Mutations in an antibody Fv directed at a ferroxidase

The Fv covers a largely helical, acid-rich surface of the ferroxidase, along with adjoining loops. Every structure and binding effect described here comes from computation, not measurement.

Target: MAKQAPKKPRAASKAAAKDKARTAAELERLTPRKLTREQLIEALNDDLAWEYQALIQYVQHAAAISGAQYDAIKAELIVHSNEEHAHAVSLADQIDFLGGVPGVDVYEAHISPDADKMLEQDLDGELDAITRYRERIAQAEMLQEYGLRRALEDILIIEEEHARDLQDALGL

Starting Fv: VH: QVQLQESGPGLVKPSETLSLTCTVSGGFNENQYFTWIRQPPGKGLEWIGYIQFRGSTYYNPSLKSRVTISVDTSKSQFSLKLSSVTAADTAVYYCATSQREVYYASPTRFVWGHGTTVTVSS VL: DIQMTQSPSSVSASVGDRVTITCRASQGIVNGLAWYQQKPGKAPKLLIYAADILESGVPSRFSGSGSGTDFTLTISSLQPEDFATYYCQQGFKPPVTFGQGTKVEIK

Modelled complex:
């Protein structure tokens, strides 16, 4: 199979400037380790727990955020919450297909009385998600789970868009 | 290279609030986790919690009701407040940082401060 | 919470010995494990992260293995500077938890 050129995520252009000093040897040492199928299921269930947290957090923030300058992002937070629900469904389906039991754990959502703090909490969550899904995509490929890999890539694209929306709203 | 230094009072009275600050040099950015860990005399390590660059926190459930971790990005500092202290809170307190990794070391790569001893005594 | 159990709690060994320390997680943590060395009065020092990746500057006599729930730190030939307490740490799920420690002592 011919190798595809790696795609740079848009949010990573700023992070890449800070990470560009990594040597080829450092990058090889950071390459994800091959998992067993059971270990991949455990990791996906952790991802699922974070998706439930993101869903709940976006619902709460969308309802609580106020101020005319936030009207556009408020509408996007509702869209983000629907997309986190779609991610949870996709992960649960993939876990079931792999022979696992989709978990029901939920990480605690963050709340704030301050609109910019809500958006910063959301951005923290998206940056974490991007990191996890990059690792999961590589692990899926190492196990030749190409359907899972594609599902994860579709999720990653959306999470990167979420991060961009939040960065724009914060003026970053 | 990132360097960390804890500061704050070494003696705190029971029922009062323990307050520590960690000053970070050599890098303070959105890809870092800022962590407090403590070690009681002669005992093992206990994770207190972390704060992300933009303020998201996760606390050890055993301490959650008494813990507040804050970050001040303008001063490259993060802080710990632990309320209602008792003698059981006597420990060496460490601040630490870790990085959000591109190719997955899970958050297991702490860079530690020097540690500061806090004694809770009347 | 994920409980980390180290074994043994202490090891009495001579310079040149092979030392093996084990760490068991109460549930699967994939490869989200680190090993630390701590000497009296000092902060812990990272040896190994992601279960088996040696931190830069750590001597190659240190190695990590395992995944899932069972992990091992091996010192292939113990040196005088290796007498210390060793901790495993999981970072897979908050709260981050540590093993209770293994003290490696001179025989």
């Amino acid at each position: 199979m011919a190798k595809q050129a790696p795609k740079k995520p848009r949010a990573a252009s700023k992070a890449a400037a800070k990470d560009k000093a990594r040597t080829a040897a450092e990058l090889e040492r950071l390459t994800p380790r091959k998992l067993t199928r059971e270990q991949l299921i455990e990791a996906l269930n952790d991802d699922l727990a974070w998706e439930y947290q993101a869903l709940i957090q976006y619902v709460q923030h969308a309802a609580a955020i106020s101020g005319a300058q936030y009207d556009a992002i408020k509408a996007e937070l509702i869209v983000h919450s629907n997309e986190e629900h779609a991610h949870a469904v996709s992960l649960a389906d993939q876990i079931d297909f792999l022979g696992g039991v989709p978990g029901v754990d939920v990480y605690e959502a963050h709340i704030s009385p301050d609109a910019d703090k809500m958006l910063e909490q959301d951005l923290d969550g998206e940056l974490d998600a991007i990191t996890r899904y990059r690792e999961r995509i590589a692990q899926a490929e190492m196990l030749q789970e190409y359907g899972l890999r594609r599902a994860l890539e579709d999720i990653l694209i959306i999470e990167e868009e979420h991060a961009r929306d939040l960065q724009d709203a914060l003026g970053l | 290279q990132v360097q960390l230094q804890e500061s704050g009072p070494g003696l705190v009275k029971p029922s009062e609030t323990l307050s520590l600050t960690c000053t970070v040099s050599g890098g303070f950015n959105e890809n870092q986790y800022f962590t407090w860990i403590r070690q009681p005399p002669g005992k093992g390590l206990e994770w207190i919690g972390y704060i992300q660059f933009r303020g998201s926190t996760y606390y050890n459930p055993s301490l959650k009701s008494r813990v507040t971790i804050s970050v001040d990005t303008s001063k490259s500092q993060f802080s710990l407040k632990l309320s209602s202290v008792t003698a059981a809170d006597t420990a060496v307190y460490y601040c630490a940082t870790s990085q959000r990794e591109v190719y997955y070391a899970s958050p297991t790569r702490f860079v530690w401060g020097h540690g500061t001893t806090v004694t809770v005594s009347s | 919470d994920i409980q980390m159990t180290q074994s043994p709690s202490s090891v009495s060994a001579s310079v040149g010995d092979r030392v093996t320390i084990t760490c068991r997680a109460s549930q699967g943590i994939v490869n989200g494990l680190a090993w630390y060395q701590q000497k009296p009065g000092k902060a812990p020092k990272l040896l190994i992260y992601a279960a088996d990746i040696l931190e830069s500057g750590v001597p190659s006599r240190f190695s990590g293995s395992g995944s899932g729930t069972d992990f091992t730190l091996t010192i292939s030939s113990l040196q005088p500077e290796d007498f210390a307490t060793y901790y495993c740490q999981q970072g897979f799920k908050p709260p981050v938890t540590f093993g209770q420690g293994t003290k490696v002592e001179i025989k």

Numbering is sequential along each chain. Binder residues carry VH or VL, and unprefixed residues are the target's. Each mutant is made from, and compared with, the best design so far, called the incumbent.

1. VH Tyr104Phe with VL Ile29Glu gives a far poorer predicted binder. In the starting design, VH Tyr104 rests against Glu135 and VL Ile29 grazes Glu42. The mutant has no reliable pose, but a new carboxylate near Glu42 may be repelled, and it could unsettle CDR-L1.

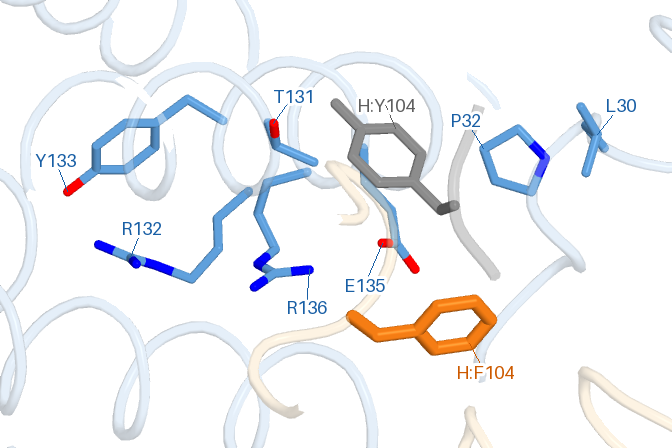
VH Tyr104Phe is overlaid on the earlier pose near Leu30 and Glu135, with the old side chain gray, the new one orange and target residues blue. In every panel, a dashed line is a polar contact in that particular model; the text follows the consensus of the predictions, so the two can differ.

2. Combining VL Gly28Met and VL Asp52Ile yields a better predicted binder, which becomes the incumbent. VL Met28 lies against Glu38 and Gln39, whereas glycine only brushed Glu42. VL Ile52 trades a salt bridge to Arg33 for packing against that residue. CDR-H3 gains contacts with Arg132, Arg134 and Glu135, while CDR-H2 loses contacts with His110. Added nonpolar contact may help, but neither mutation can be credited alone.

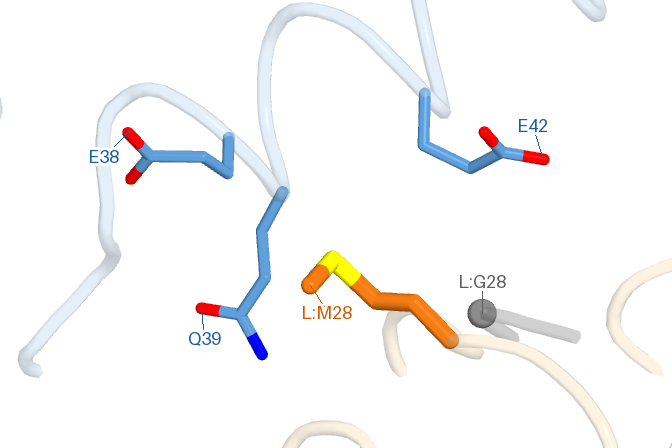
VL Gly28Met is shown with Glu38, Gln39 and Glu42.

3. The mutant carrying VH Tyr58Asp and VL Asn31His is a much poorer predicted binder. In the incumbent, VH Tyr58 lightly touches Tyr107 and VL Asn31 hydrogen-bonds to Glu135. No dependable pose emerges, so a lost hydrogen bond and extra negative charge facing an acidic surface are only possible causes.

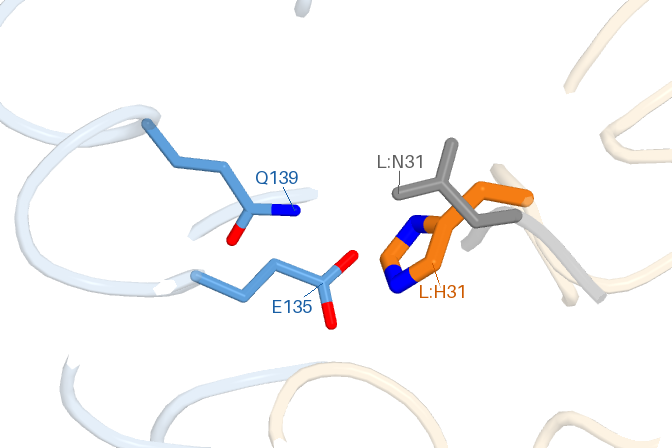
VL Asn31His is overlaid on the earlier pose beside Glu135 and Gln139.

4. VH Arg54Tyr, together with the reversion VL Met28Gly, makes a better predicted binder and is carried forward. VH Arg54 lay against Glu120, Leu123 and Asp124 without forming a salt bridge. Tyrosine keeps these neighbours, reaches Leu127 and Leu172, and adds a backbone hydrogen bond to Asp124. The pose shifts, and VH Gly55 also bonds to Asp124. The ring probably suits this leucine-rich patch better than a charged group, though it is not tested alone. The methionine's contacts with Glu38 and Gln39 appear dispensable.

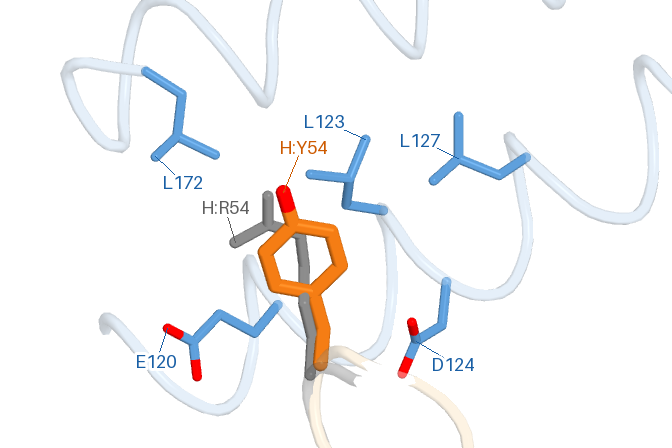
VH Arg54Tyr is shown with Glu120, Leu123, Asp124, Leu127 and Leu172.

5. With VH Gln52Arg and VH Tyr58Val, the Fv is a far poorer predicted binder. It adopts a different pose, in which VH Arg52 forms a salt bridge with Asp128, replacing the glutamine's hydrogen bond there and its packing on Asp124. VH Val58 meets only Tyr107, whereas tyrosine lay against Trp50 and His110 and hydrogen-bonded to Gln53. One new charge pair apparently cannot make up for the lost fit.

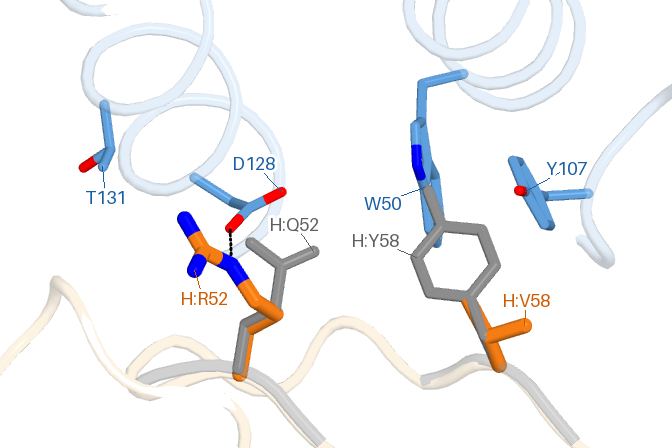
VH Tyr58Val and VH Gln52Arg are shown with Trp50, Tyr107, Asp128 and Thr131, the old binder overlaid on the new pose.

6. A poorer predicted binder results from VH Ala105Leu and VL Phe92Asn. VH Leu105 leans on Glu135, where alanine made a backbone hydrogen bond. VL Phe92 covered Ala43 and Asp46, but the smaller, polar asparagine finds no stable partner. The pose shifts, and hydrogen bonds to Gln53 and Gln39 disappear. Either mutation could be responsible.

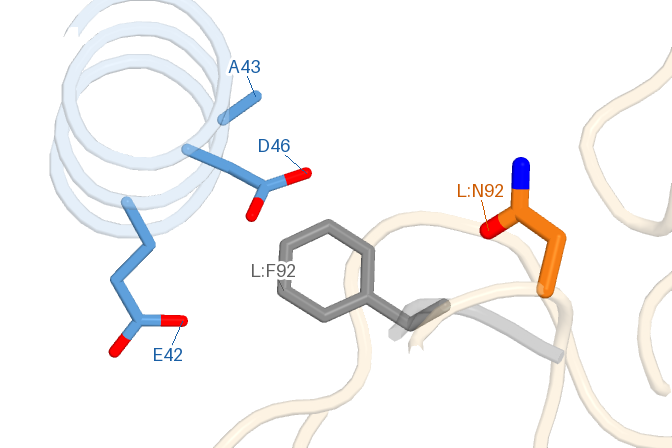
VL Phe92Asn is shown with Glu42, Ala43 and Asp46.

7. VH Tyr54Glu plus VH Thr57Ile produces a much poorer predicted binder. VH Thr57 had bonded to His110 through its backbone, and VH Tyr54 had spanned the leucine patch. The mutant cannot be placed with confidence, but glutamate would plausibly cover the leucines badly and be repelled by Glu120 and Asp124.

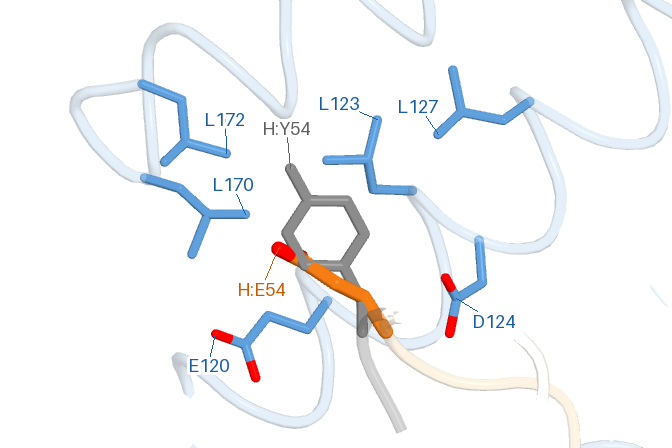
VH Tyr54Glu is overlaid on the earlier pose among Glu120, Leu123, Asp124, Leu127, Leu170 and Leu172.

8. Introducing VH Tyr50Leu and VH Pro107Leu gives a better predicted binder, the new incumbent. Neither position contacts the target consistently, before or after. The pose nevertheless shifts: VH Glu101 forms a salt bridge with Arg22, VH Tyr103 meets Leu27, and VH Tyr104 meets Leu30. The effect is presumably indirect, perhaps through a change in how CDR-H3 is supported.

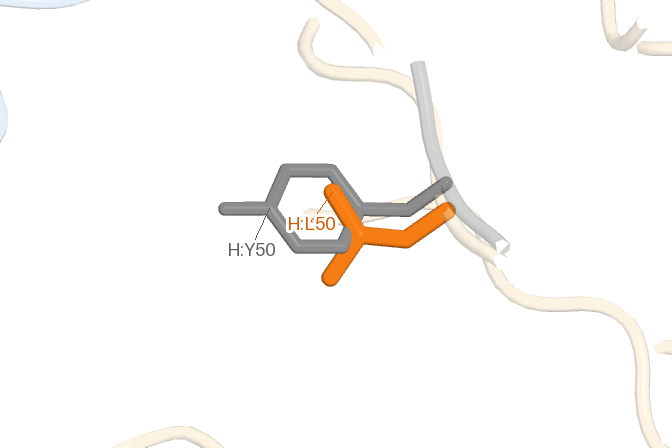
VH Tyr50Leu is shown, with no target residue near enough to draw.

9. The pairing of VH Tyr54His with VL Gly28Tyr is a far poorer predicted binder. In a shifted pose, histidine sits against Asp124, Leu127 and Asp128, giving up Glu120, Leu123 and Leu172, and its backbone bonds to Asp128 instead of Asp124. VL Tyr28 reaches Glu38. The smaller, more polar ring seems to cover the leucine patch less well, although the bulk added in VL may also matter.

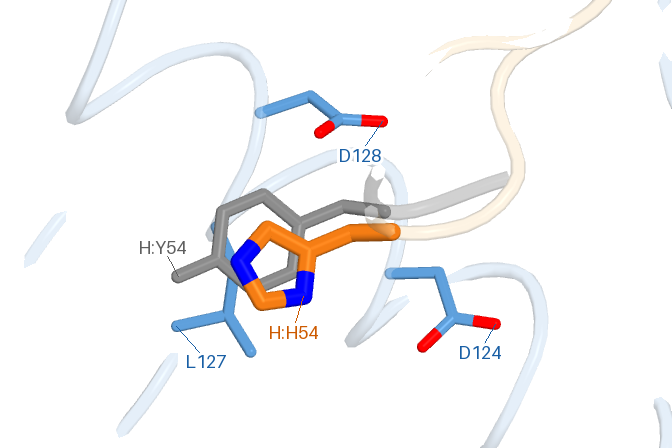
VH Tyr54His is shown with Asp124, Leu127 and Asp128, the old binder overlaid on the new pose.

10. VH Arg100Tyr and VL Val30Ile together make a much poorer predicted binder. VH Arg100 formed a salt bridge with Asp128, hydrogen-bonded to the Asp124 backbone and lay along Leu127, Asp128 and Thr131. VL Val30 rested on Gln39. Neither replacement holds a contact, and the shifted pose also loses the bond from VH Gln52 to Asp128. Removing the arginine's charge and reach is the likelier cause.

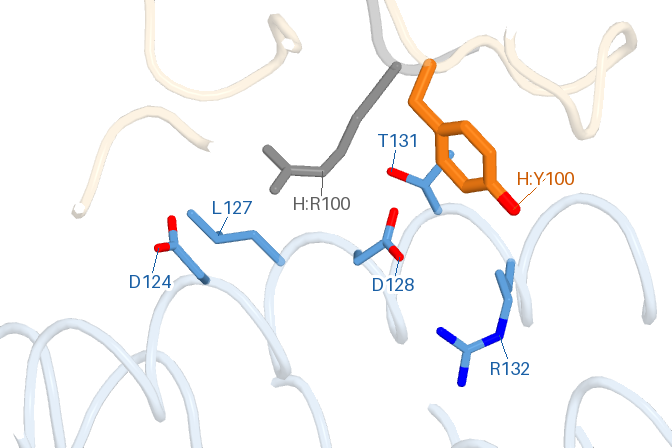
VH Arg100Tyr is shown with Asp124, Leu127, Asp128, Thr131 and Arg132.

11. VH Tyr104Phe, now paired with VL Gly28Asn, leaves an essentially equivalent predicted binder, and the incumbent stays. Phenylalanine only skims Leu30 and Glu135, where tyrosine sat firmly on Leu30, while VL Asn28 and VL Phe92 gain contact with Glu42. The hydroxyl seems dispensable here. This casts suspicion on VL Ile29Glu in mutant 1, although the backgrounds differ.

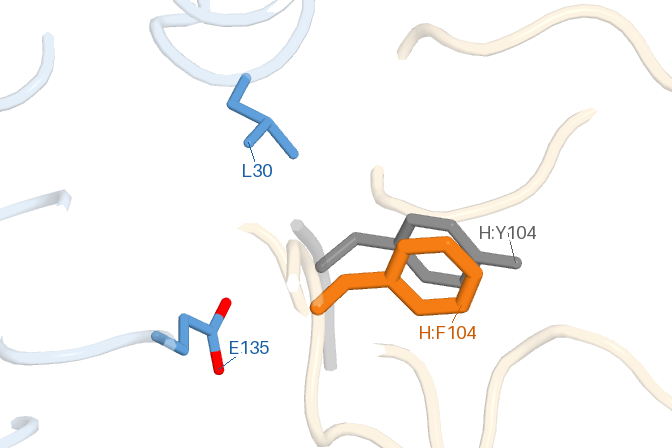
VH Tyr104Phe is shown with Leu30 and Glu135.

12. Making VH Asn31Leu and VL Gly28Ser leads to a poorer predicted binder. VH position 31 stays peripheral, brushing Ala16 instead of Lys14, and VL Ser28 settles against Glu42. VH Arg100 no longer packs against Asp128, but these small changes do not clearly explain the decline.

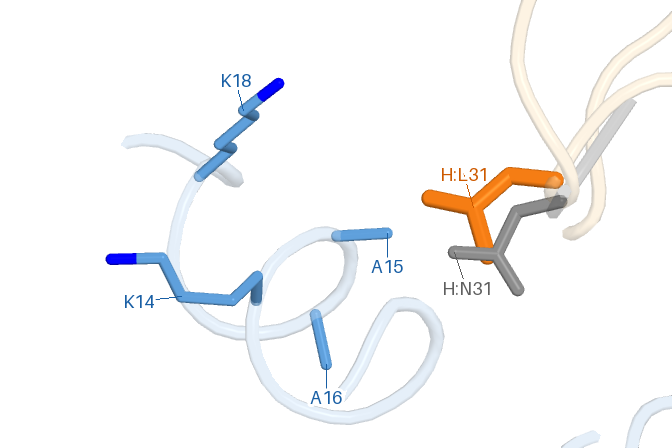
VH Asn31Leu is shown with Lys14, Ala15, Ala16 and Lys18.

13. The VH Ser56Thr and VH Tyr58Arg mutant is a far poorer predicted binder. Serine touched His110 and bonded to Asp124 through both backbone and side chain, whereas threonine lies against Trp50 and Asp128 in a shifted pose. VH Arg58 forms a salt bridge with Asp46 and a hydrogen bond with Tyr107, abandoning Trp50, His110 and Gln53. VH Arg100 also loses its bond to Asp124. As in mutant 5, a new salt bridge accompanies a disrupted CDR-H2 fit.

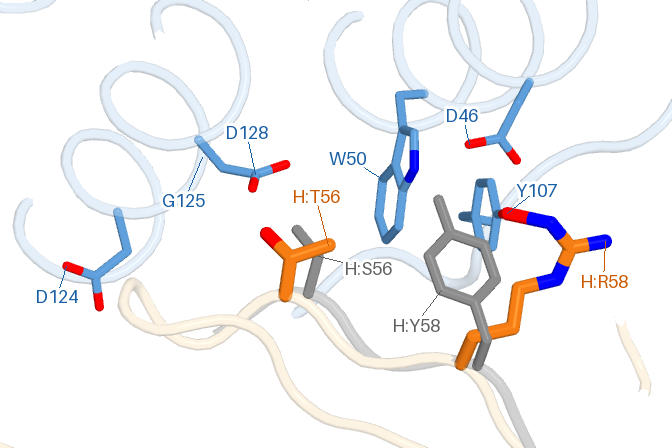
VH Ser56Thr and VH Tyr58Arg are shown with Asp46, Trp50, Tyr107, Asp124 and Asp128, the old binder overlaid on the new pose.

14. VH Glu30Asp with VH Gly55Ala is a poorer predicted binder. The shorter aspartate scarcely reaches Leu127, against which glutamate packed. Alanine loses the glycine's backbone hydrogen bond to Asp124, and the neighbouring bond from VH Thr57 to His110 also goes, although VH Tyr58 gains one there. This turn may need glycine's conformational freedom.

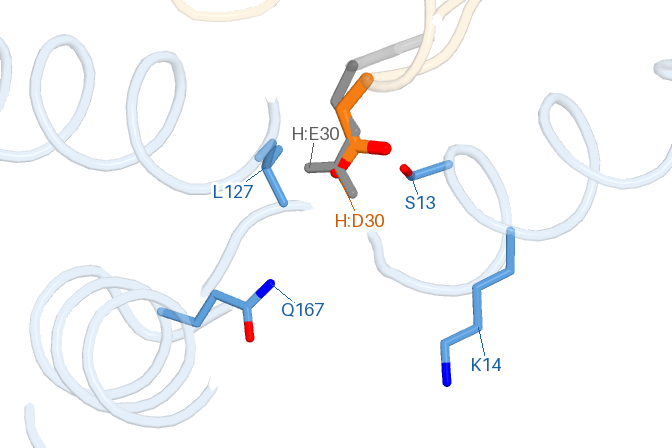
VH Glu30Asp is shown with Ser13, Lys14, Leu127 and Gln167.

The best design overall is mutant 8, a far better predicted binder than the start, with a confidently modelled interface. It carries VH Tyr50Leu, VH Arg54Tyr, VH Pro107Leu and VL Asp52Ile.

Final Fv: VH: QVQLQESGPGLVKPSETLSLTCTVSGGFNENQYFTWIRQPPGKGLEWIGLIQFYGSTYYNPSLKSRVTISVDTSKSQFSLKLSSVTAADTAVYYCATSQREVYYASLTRFVWGHGTTVTVSS VL: DIQMTQSPSSVSASVGDRVTITCRASQGIVNGLAWYQQKPGKAPKLLIYAAIILESGVPSRFSGSGSGTDFTLTISSLQPEDFATYYCQQGFKPPVTFGQGTKVEIK

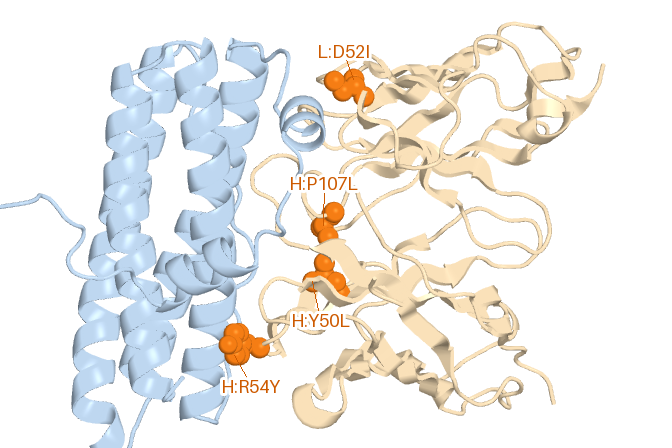
The final complex has the target in pale blue, the binder in pale orange and the side chains that differ from the start as orange spheres.

Because mutations came in pairs, the needs of individual positions are inferred. The predictions favor an interface centred on Asp124, Leu127 and Asp128. There, VH 54 suits a large aromatic that also reaches Leu123 and Leu172, VH 55 and 56 suit glycine and serine bonding to Asp124, and VH Gln52 and VH Arg100 engage Asp128. Tyrosine at VH 58, against Trp50, His110 and Gln53, and phenylalanine at VL 92, over Ala43 and Asp46, extend the interface. Leucines at VH 50 and 107 accompany a pose that brings the CDR-H3 aromatics onto Leu27 and Leu30.

The predictions disfavor new carboxylates facing this acidic surface, smaller or charged replacements for the aromatics at VH 54, VH 58 and VL 92, added bulk at VH 55 and 56, and salt bridges gained at the expense of the CDR-H2 fit.